# Mutating a minibinder against a Robiginitalea sorting domain protein

The target is the secretion system C-terminal sorting domain-containing protein from Robiginitalea.

Target sequence: MKQIYLLLFFMGTFGLAAQQTDAVAGSGEARIRLHPNPATANVVYIESDSAAPKTVRVYDLFGKVVLERRLSGDALAIDLLVPGVYMVRVEQKGRYATKKLVVR

Starting binder: SDNAPLTDEDIRILREVERIIRYYVRRVKREGQRARILGEADRALTRYLFQQPNLTDRVLLLAMKIIRRVAAQ

Structure prediction before any mutation:
């Protein structure tokens, strides 16, 4: 029980807007694929089931936004990211997903 | 969305993350130089987390929460 409340609270930190905006549209996670992961080049691809634009935020371990982009396609340039462990939040069509990104 | 209990490995990762960030926060309190010392913390945490073959998205989110809470003290 403690673990589920901790996860919901923590997920709420990264997906708060979905919970605030609409229980219907923001109630489920978007299905995305992020590849390659680990990333070893300057581009990763964020694929989903929709062609709609994506809003992407990349967070460092301290929760700082280190990259923010609006994508009409799947390619995210990551040349500004130093090697590290990041959390990527993707918003599309009012849905959210978060994924670990390892940059080597 | 994952209701599974944390594994023993997950718990060890989170405890080690907390130990690392607390070490650096104590250094900030003694020495000041917050930006420099937390930069060192970032590198140490990154190195530790890179070495964890079973680090999940869920455990990373929990680790980030621990890091933020401890660093705010």
């Amino acid at each position: 029980m403690k673990q589920i409340y901790l996860l919901l609270f923590f997920m709420g930190t990264f997906g708060l807007a979905a919970q605030q905006t609409d229980a219907v549209a923001g109630s489920g996670e978007a299905r995305i694929r992020l590849h390659p992961n680990p990333a070893t080049a300057n581009v990763v691809y964020i694929e989903s089931d929709s062609a709609a634009p994506k809003t992407v935020r990349v967070y460092d371990l301290f929760g700082k936004v280190v990259l923010e982009r609006r994508l009409s396609g799947d390619a995210l340039a990551i040349d500004l990211l130093v090697p590290g462990v990041y959390m990527v939040r993707v918003e599309q069509k009012g849905r959210y997903a978060t994924k670990k990104l390892v940059v080597r | 969305s994952d209701n599974a209990p944390l594994t023993d490995e997950d718990i060890r990762i989170l405890r080690e993350v907390e130990r690392i960030i607390r070490y650096y926060v104590r250094r900030v309190k003694r020495e000041g130089q917050r930006a420099r010392i937390l930069g060192e913390a970032d590198r140490a945490l990154t190195r530790y987390l890179f070495q964890q073959p079973n680090l999940t998205d869920r455990v990373l989110l929990l680790a980030m929460k621990i890091i933020r809470r401890v660093a705010a003290q």

All structures and binding outcomes here are computed predictions, not measurements.

## p.Asp42Leu and p.Leu55Arg

Q: Binder Asp42 lies against target Phe62, near target Asp60, while the binder's loop residue Leu55 touches target Lys100 and shares a backbone hydrogen bond with it. Do these mutations weaken or strengthen the association?

A: They greatly weaken the predicted association. No reliable pose emerges, so contacts cannot explain the loss. The starting binder remains the running best.

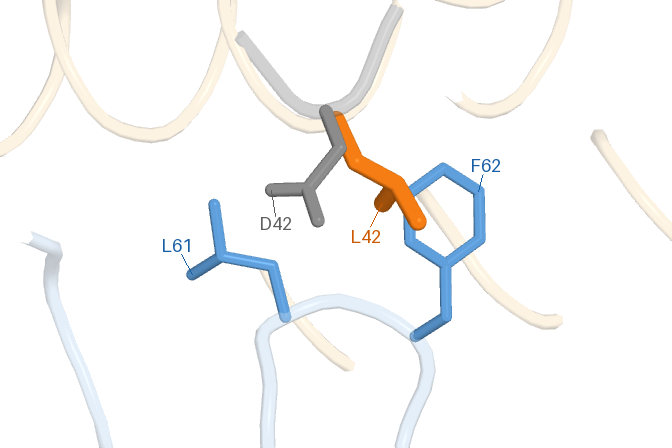
p.Asp42Leu overlaid on the earlier pose, with the old side chain gray, the new one orange, and target Leu61 and Phe62 blue. Here and below, any dashes link polar atoms that lie close in one sampled model; only those that persist from model to model count as bonds in the text.

## p.Asp57Glu and p.Ile67Val

Q: In binder helix 3, Asp57 touches target Lys99 and hydrogen-bonds to the target's Lys100 backbone, and Ile67 meets target Leu61 and Phe62. What do these mutations do to affinity?

A: They lower predicted affinity. The binder shifts, and Glu57 keeps the hydrogen bond, but the shorter Val67 loses target Leu61, which may cost hydrophobic packing.

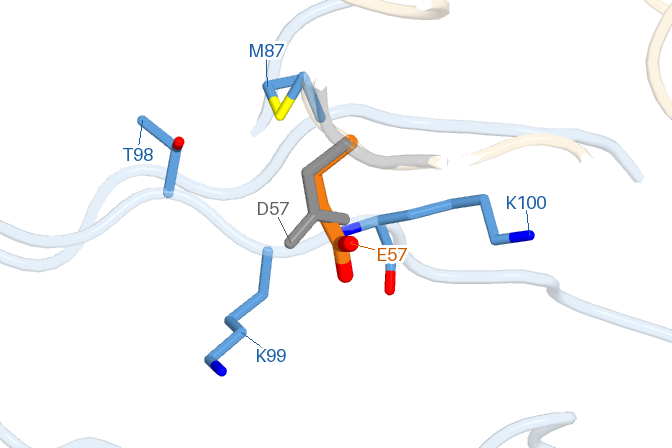
p.Asp57Glu beside target Lys99 and Lys100.

## p.Leu55Ile and p.Leu62Gly

Q: Binder Leu55 rests on target Lys100, and binder Leu62 only grazes target Leu7. Is the binder improved by this pair?

A: It appears not; modelled binding worsens. Ile55 retains its contacts in a shifted pose, while Gly62 has no stable partner. Flexible glycine may destabilize helix 3.

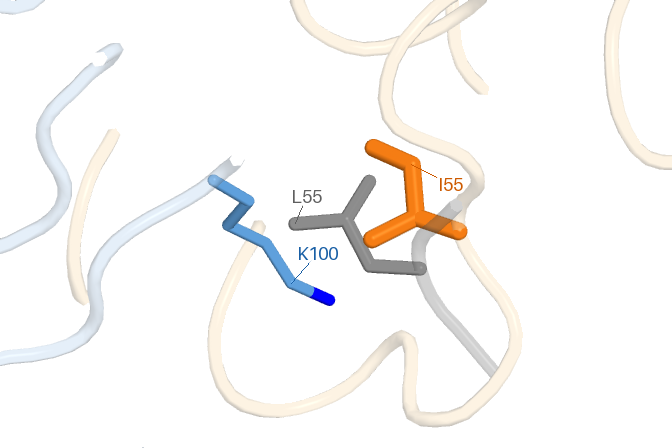
p.Leu55Ile beside target Lys100.

## p.Glu40Ala and p.Thr46Asn

Q: In binder helix 2, Glu40 has no lasting target contact, and Thr46 sits against target Gly84. Is binding better after these mutations, or not?

A: Better, the prediction says, and this mutant becomes the running best. The pose shifts, with Asn46 touching target Leu61 and hydrogen-bonding to the backbone of target Val85. An amide plausibly suits this strand backbone, although Ala40, still without a contact, could also help by favoring the helix.

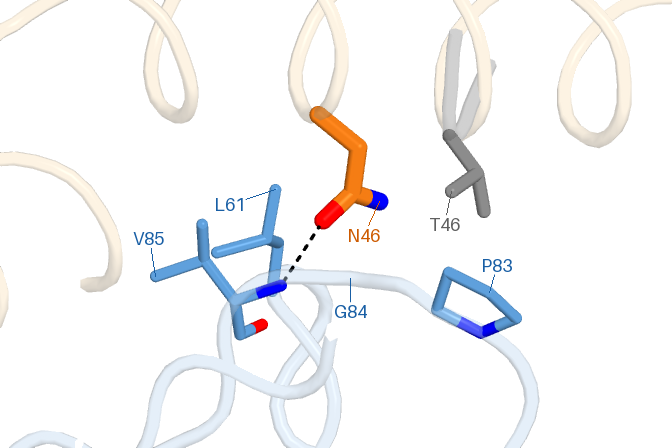
p.Thr46Asn among target Leu61, Gly84 and Val85.

## p.Phe50Leu and p.Met64Arg

Q: Binder Phe50 covers target Gly84, Val85, Val102 and Arg104, and binder Met64 meets target Leu61 and Met87. Is binding lower or higher with both replaced?

A: Lower, as modelled. The binder moves, and Leu50 no longer reaches target Val102 or Arg104. Arg64 adds a hydrogen bond to the target's Asp60 backbone, but lost packing, or a charge among hydrophobic neighbors, may outweigh it.

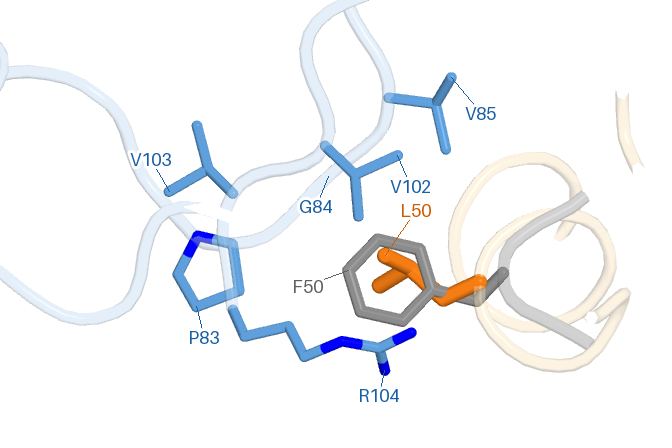
p.Phe50Leu with target Gly84, Val85, Val102 and Arg104.

## p.Asp42Glu and p.Arg68Tyr

Q: Binder Asp42 and Arg68 both lean on target Phe62. Does this mutant weaken or strengthen the association?

A: It is predicted to do neither. Glu42 keeps a negative charge near target Asp60, and Tyr68 trades target Phe62 for target Leu6, suggesting that the arginine's contact is dispensable.

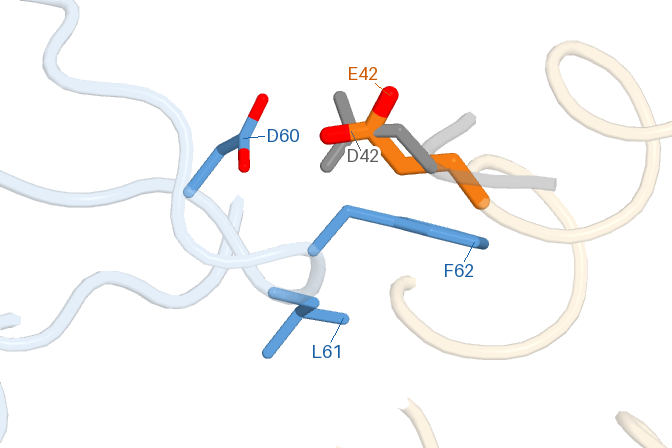
p.Asp42Glu near target Asp60 and Phe62.

## p.Leu45Phe and p.Asn46Arg

Q: Binder Leu45 contacts target Phe62, and binder Asn46 bonds to the target's Val85 backbone. What does replacing them do to affinity?

A: It sharply lowers computed affinity. Phe45 adds target Leu61 in an altered pose, but Arg46 loses the hydrogen bond and only skims the surface, and binder Ala71 leaves target Phe62. Either larger side chain could be disrupting the fit.

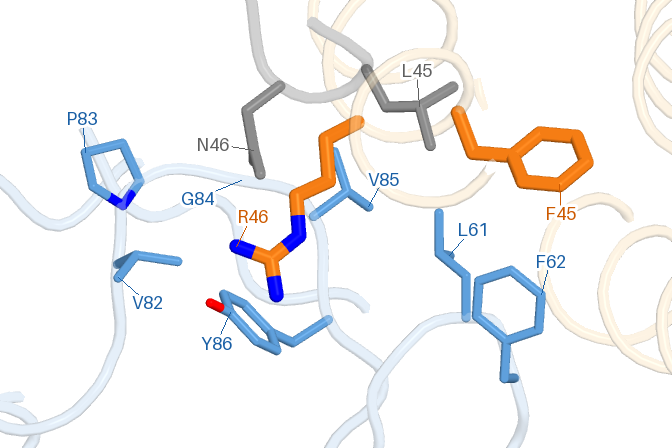
p.Leu45Phe and p.Asn46Arg with target Leu61, Phe62 and Val85.

## p.Leu38Phe and p.Leu61Phe

Q: Binder Leu38 just brushes target Phe62, as binder Leu61 does target Met87. Is the binder improved by phenylalanine at both positions?

A: It appears not; predicted binding hardly changes. The pose adjusts and Phe38 settles against target Phe62, while Phe61 stays in marginal contact. Both positions may be too peripheral for extra bulk to pay.

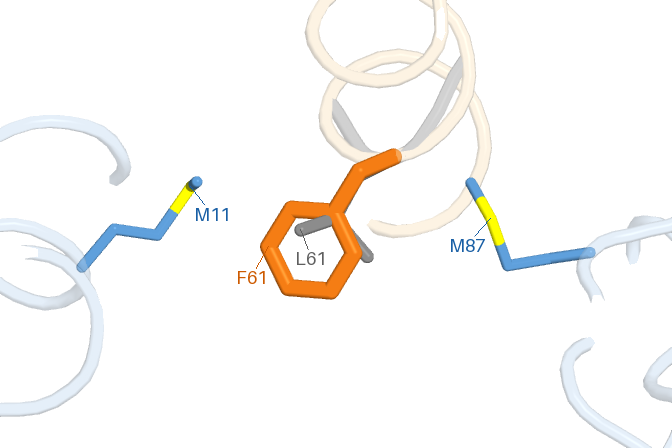
Binder p.Leu61Phe with target Met11 and Met87.

## p.Ala41Val and p.Leu60Met

Q: Binder Ala41 scarcely reaches target Phe62, while binder Leu60 nestles among target Val85, Met87 and Lys100. Is binding better after these mutations, or not?

A: It is predicted to be much worse. Both new residues make more contact, but as Val41 presses on target Phe62, binder Ile21, Leu45 and Ala71 lose that ring. Added bulk or reach may disturb the existing packing.

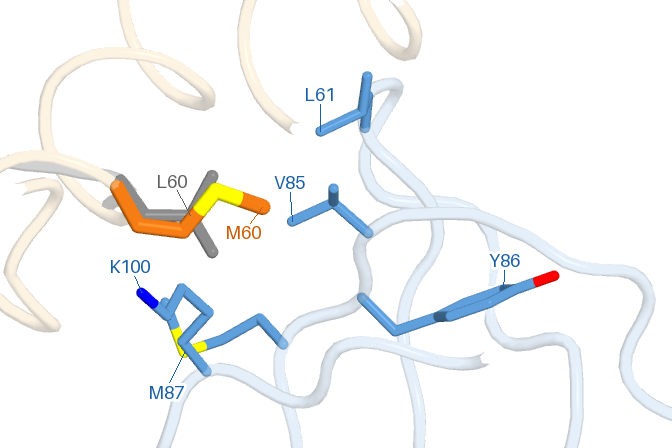
p.Leu60Met among target Val85, Met87 and Lys100.

## p.Asn46Arg and p.Leu61Trp

Q: Binder Asn46 hydrogen-bonds to target Val85, and binder Leu61 lightly touches target Met87. Is binding lower or higher in this mutant?

A: Far lower, by prediction. Trp61 remains marginal, while Arg46 lies against target Leu61 and Tyr86 in a shifted pose, without the hydrogen bond. Both Arg46 mutants fare badly, which implicates the arginine without isolating it.

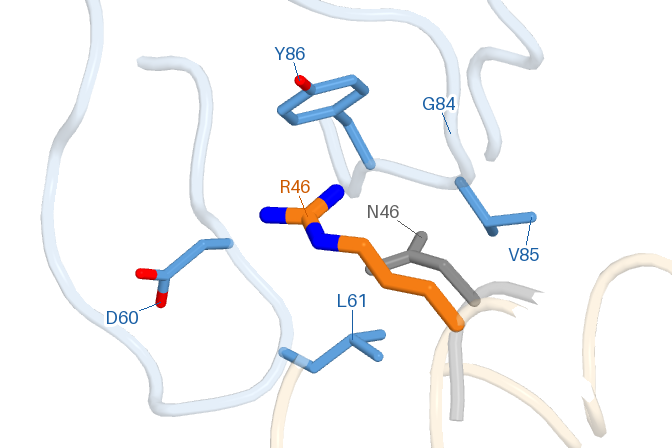
p.Asn46Arg with target Leu61, Val85 and Tyr86.

## p.Asp42Asn and p.Ala71Arg

Q: Binder Asp42 and Ala71 touch target Phe62, with the aspartate close to the like-charged target Asp60. Do these mutations weaken or strengthen the association?

A: Neither, in the model. Both replacements keep the ring contact, and Asn42 removes the charge pairing. However, binder Ile67 loses target Leu61 and binder Arg68 loses target Phe62, so any relief may be small or offset.

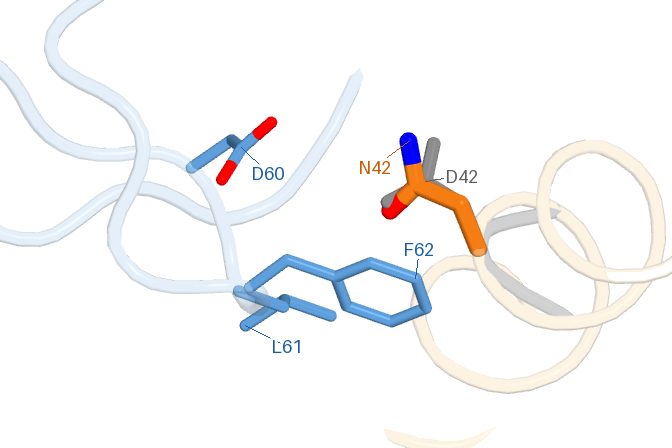
p.Asp42Asn near target Asp60 and Phe62.

## p.Ala4Ser and p.Leu55Phe

Q: Binder Ala4 has no regular target partner, and binder Leu55 holds target Lys100. What do these loop mutations do to affinity?

A: They leave expected affinity about the same. Although the pose moves, Ser4 stays unengaged and Phe55 preserves the packing and hydrogen bond, probably because a backbone bond needs no particular side chain.

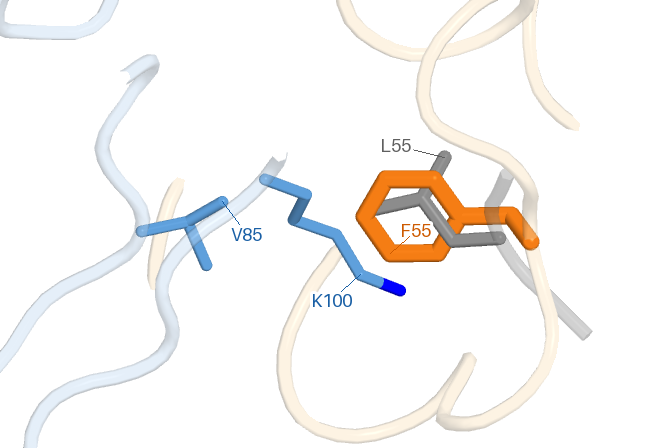
p.Leu55Phe beside target Val85 and Lys100.

## p.Leu45Lys and p.Leu60Asp

Q: Binder Leu45 meets target Phe62, and binder Leu60 meets target Val85, Met87 and Lys100. Is the binder improved by charges here?

A: It appears not; predicted binding worsens greatly, with no dependable pose. A likely reason is the cost of stripping water from charged groups to bury them against hydrophobic residues.

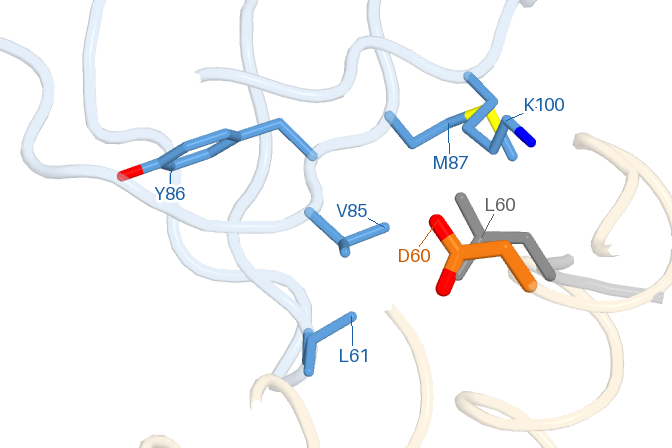
p.Leu60Asp overlaid on the earlier pose, with target Val85, Met87 and Lys100.

## p.Asp42Glu and p.Ala72Asp

Q: Binder Asp42 sits by target Asp60 and Phe62, while binder Ala72 makes no consistent contact. Is binding better after this pair, or not?

A: Not better; computed binding is essentially unchanged. Glu42 keeps the same charge and neighbors, and Asp72 stays free, so the target probably sees little difference.

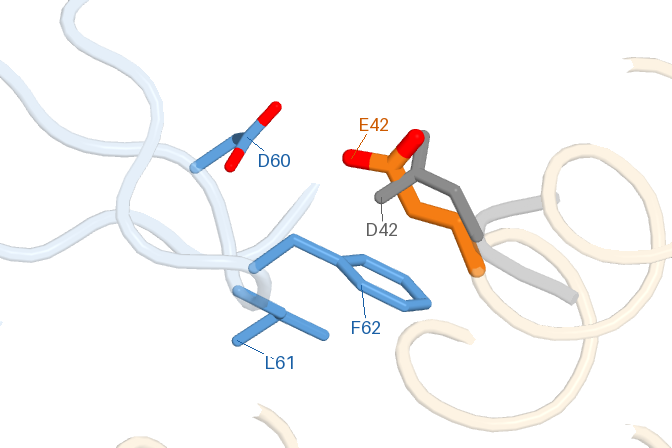
p.Asp42Glu with target Asp60, Leu61 and Phe62.

## p.Arg36Glu and p.Phe50Met

Q: Binder Arg36 lacks a stable target contact, and binder Phe50 spans target Gly84, Val85, Val102 and Arg104. Is binding lower or higher after these mutations?

A: Higher, as predicted, and both join the running best. Met50 keeps all of the ring's partners, and binder Asn46 gains target Gly84. Flexible methionine may fit more closely while retaining the reach that leucine lacks. Glu36 has no steady partner, but its charge could help at a distance.

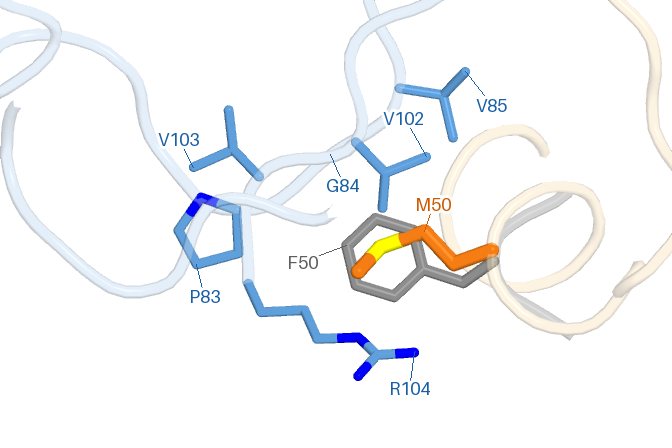
p.Phe50Met with target Gly84, Val85, Val102 and Arg104.

## p.Leu49Thr and p.Leu61Val

Q: In the running best, binder Leu49 rests on target Leu61, and binder Leu61 on target Met87. Does this mutant weaken or strengthen the association?

A: It severely weakens the modelled association. Both new residues make only glancing contact, the pose shifts, and binder Asp57 loses a salt bridge to target Lys99. Threonine and valine branch close to the backbone, which may strain the helices as well as loosen packing.

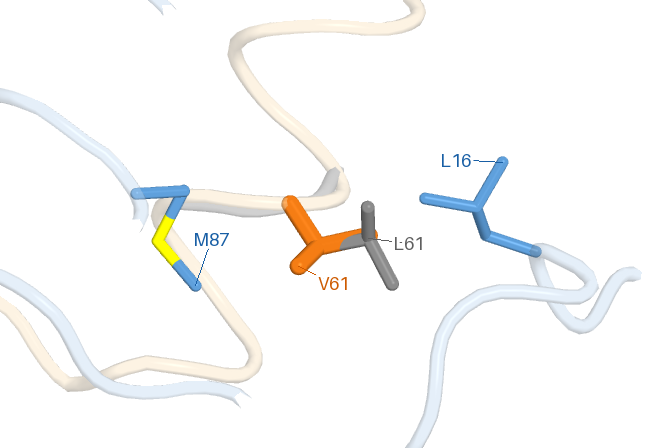
Binder p.Leu61Val with target Leu16 and Met87.

## p.Met50Trp and p.Leu60Glu

Q: Binder Met50 covers the patch around target Val85 and Val102, and binder Leu60 contacts target Val85, Met87 and Lys100. What do these mutations do to affinity?

A: They lower predicted affinity drastically, leaving no trustworthy pose. Like aspartate, glutamate probably suits the hydrophobic surroundings of binder position 60 poorly, though tryptophan's bulk may contribute.

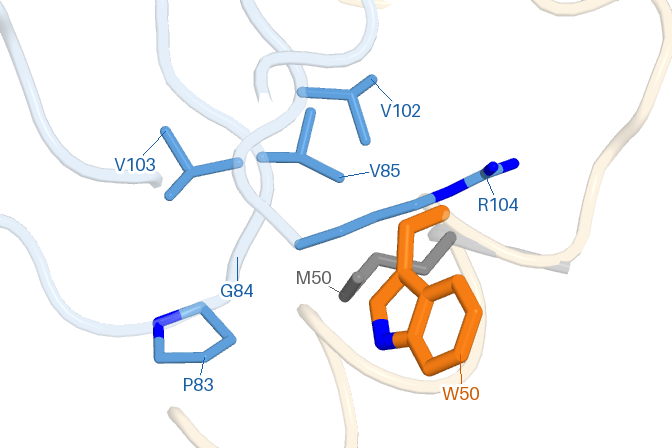
p.Met50Trp overlaid on the earlier pose, with target Val85, Val102 and Arg104.

## p.Leu38Ile and p.Ala71Glu

Q: Binder Leu38 grazes target Phe62, and binder Ala71 sits against it. Is the binder improved by these mutations?

A: It appears not; modelled binding stays level. Ile38 and Glu71 both contact the ring, while binder Arg68 lets go. Position 71 accepts either charge, perhaps because the helix end is open to water.

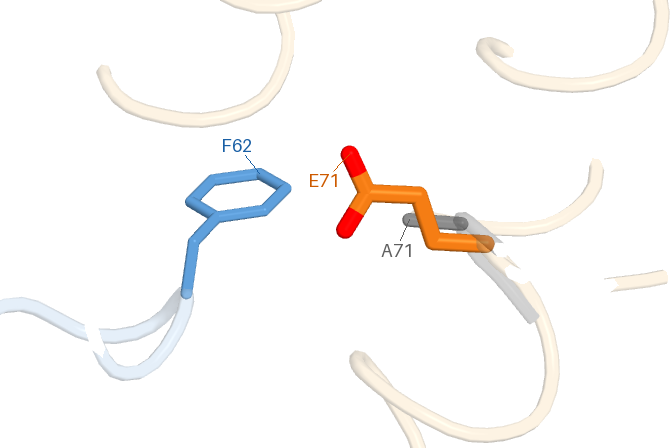
p.Ala71Glu beside target Phe62.

## p.Leu49Ala and p.Ala71Leu

Q: Binder Leu49 touches target Leu61, and binder Ala71 touches target Phe62. Is binding better after this swap, or not?

A: Not better; it is predicted to be about the same. The binder shifts, Ala49 meets target Val85 instead, and binder Leu71 and Leu38 both lie against target Phe62. That packing may compensate, or helix-friendly alanine may be easier to accommodate than threonine.

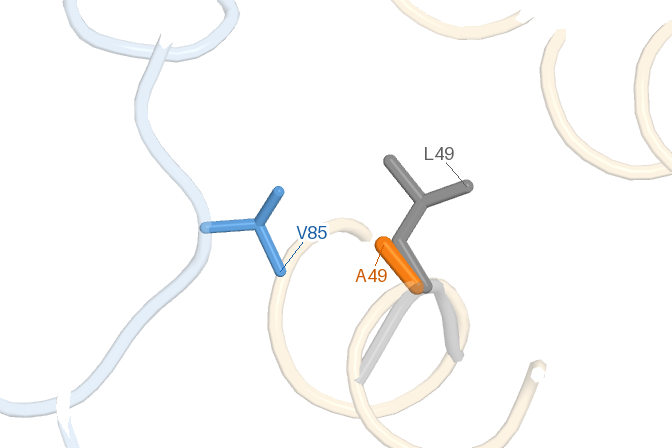
p.Leu49Ala beside target Val85.

## The final design and what the target wants

The overall best carries p.Arg36Glu, p.Glu40Ala, p.Thr46Asn and p.Phe50Met. It is predicted to bind far better than the start, with a confidently modelled interface.

Final binder: SDNAPLTDEDIRILREVERIIRYYVRRVKREGQRAEILGAADRALNRYLMQQPNLTDRVLLLAMKIIRRVAAQ

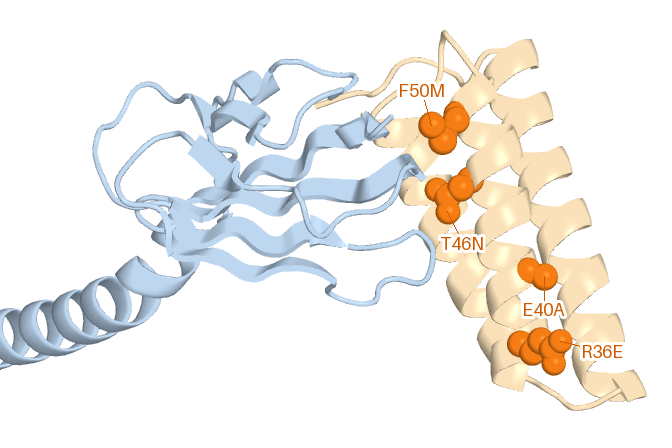
The final complex, with the target pale blue, the binder pale orange and the mutated side chains as orange spheres.

The predictions favor hydrophobic cover for the target's Leu61 and Phe62 loop, supplied by binder Ile21, Leu45, Leu49, Met64 and Ile67. On the neighboring strands, they favor binder Leu60 against target Val85 and Met87, and a long, flexible side chain like binder Met50 reaching target Val102 and Arg104. Hydrogen bonds complete the interface: binder Asn46 engages the target's Val85 backbone, and binder Leu55 and Asp57 engage target Lys100, with the aspartate also pairing with target Lys99.

Binder positions 38, 68 and 71 tolerate change without predicted gain, as does position 42 with glutamate or asparagine. The predictions argue against charges at binder positions 45 and 60, arginine at 46, crowding around target Phe62, and replacing helical leucines with glycine, threonine or valine. Because the mutations all come in pairs, each single-position preference remains an inference.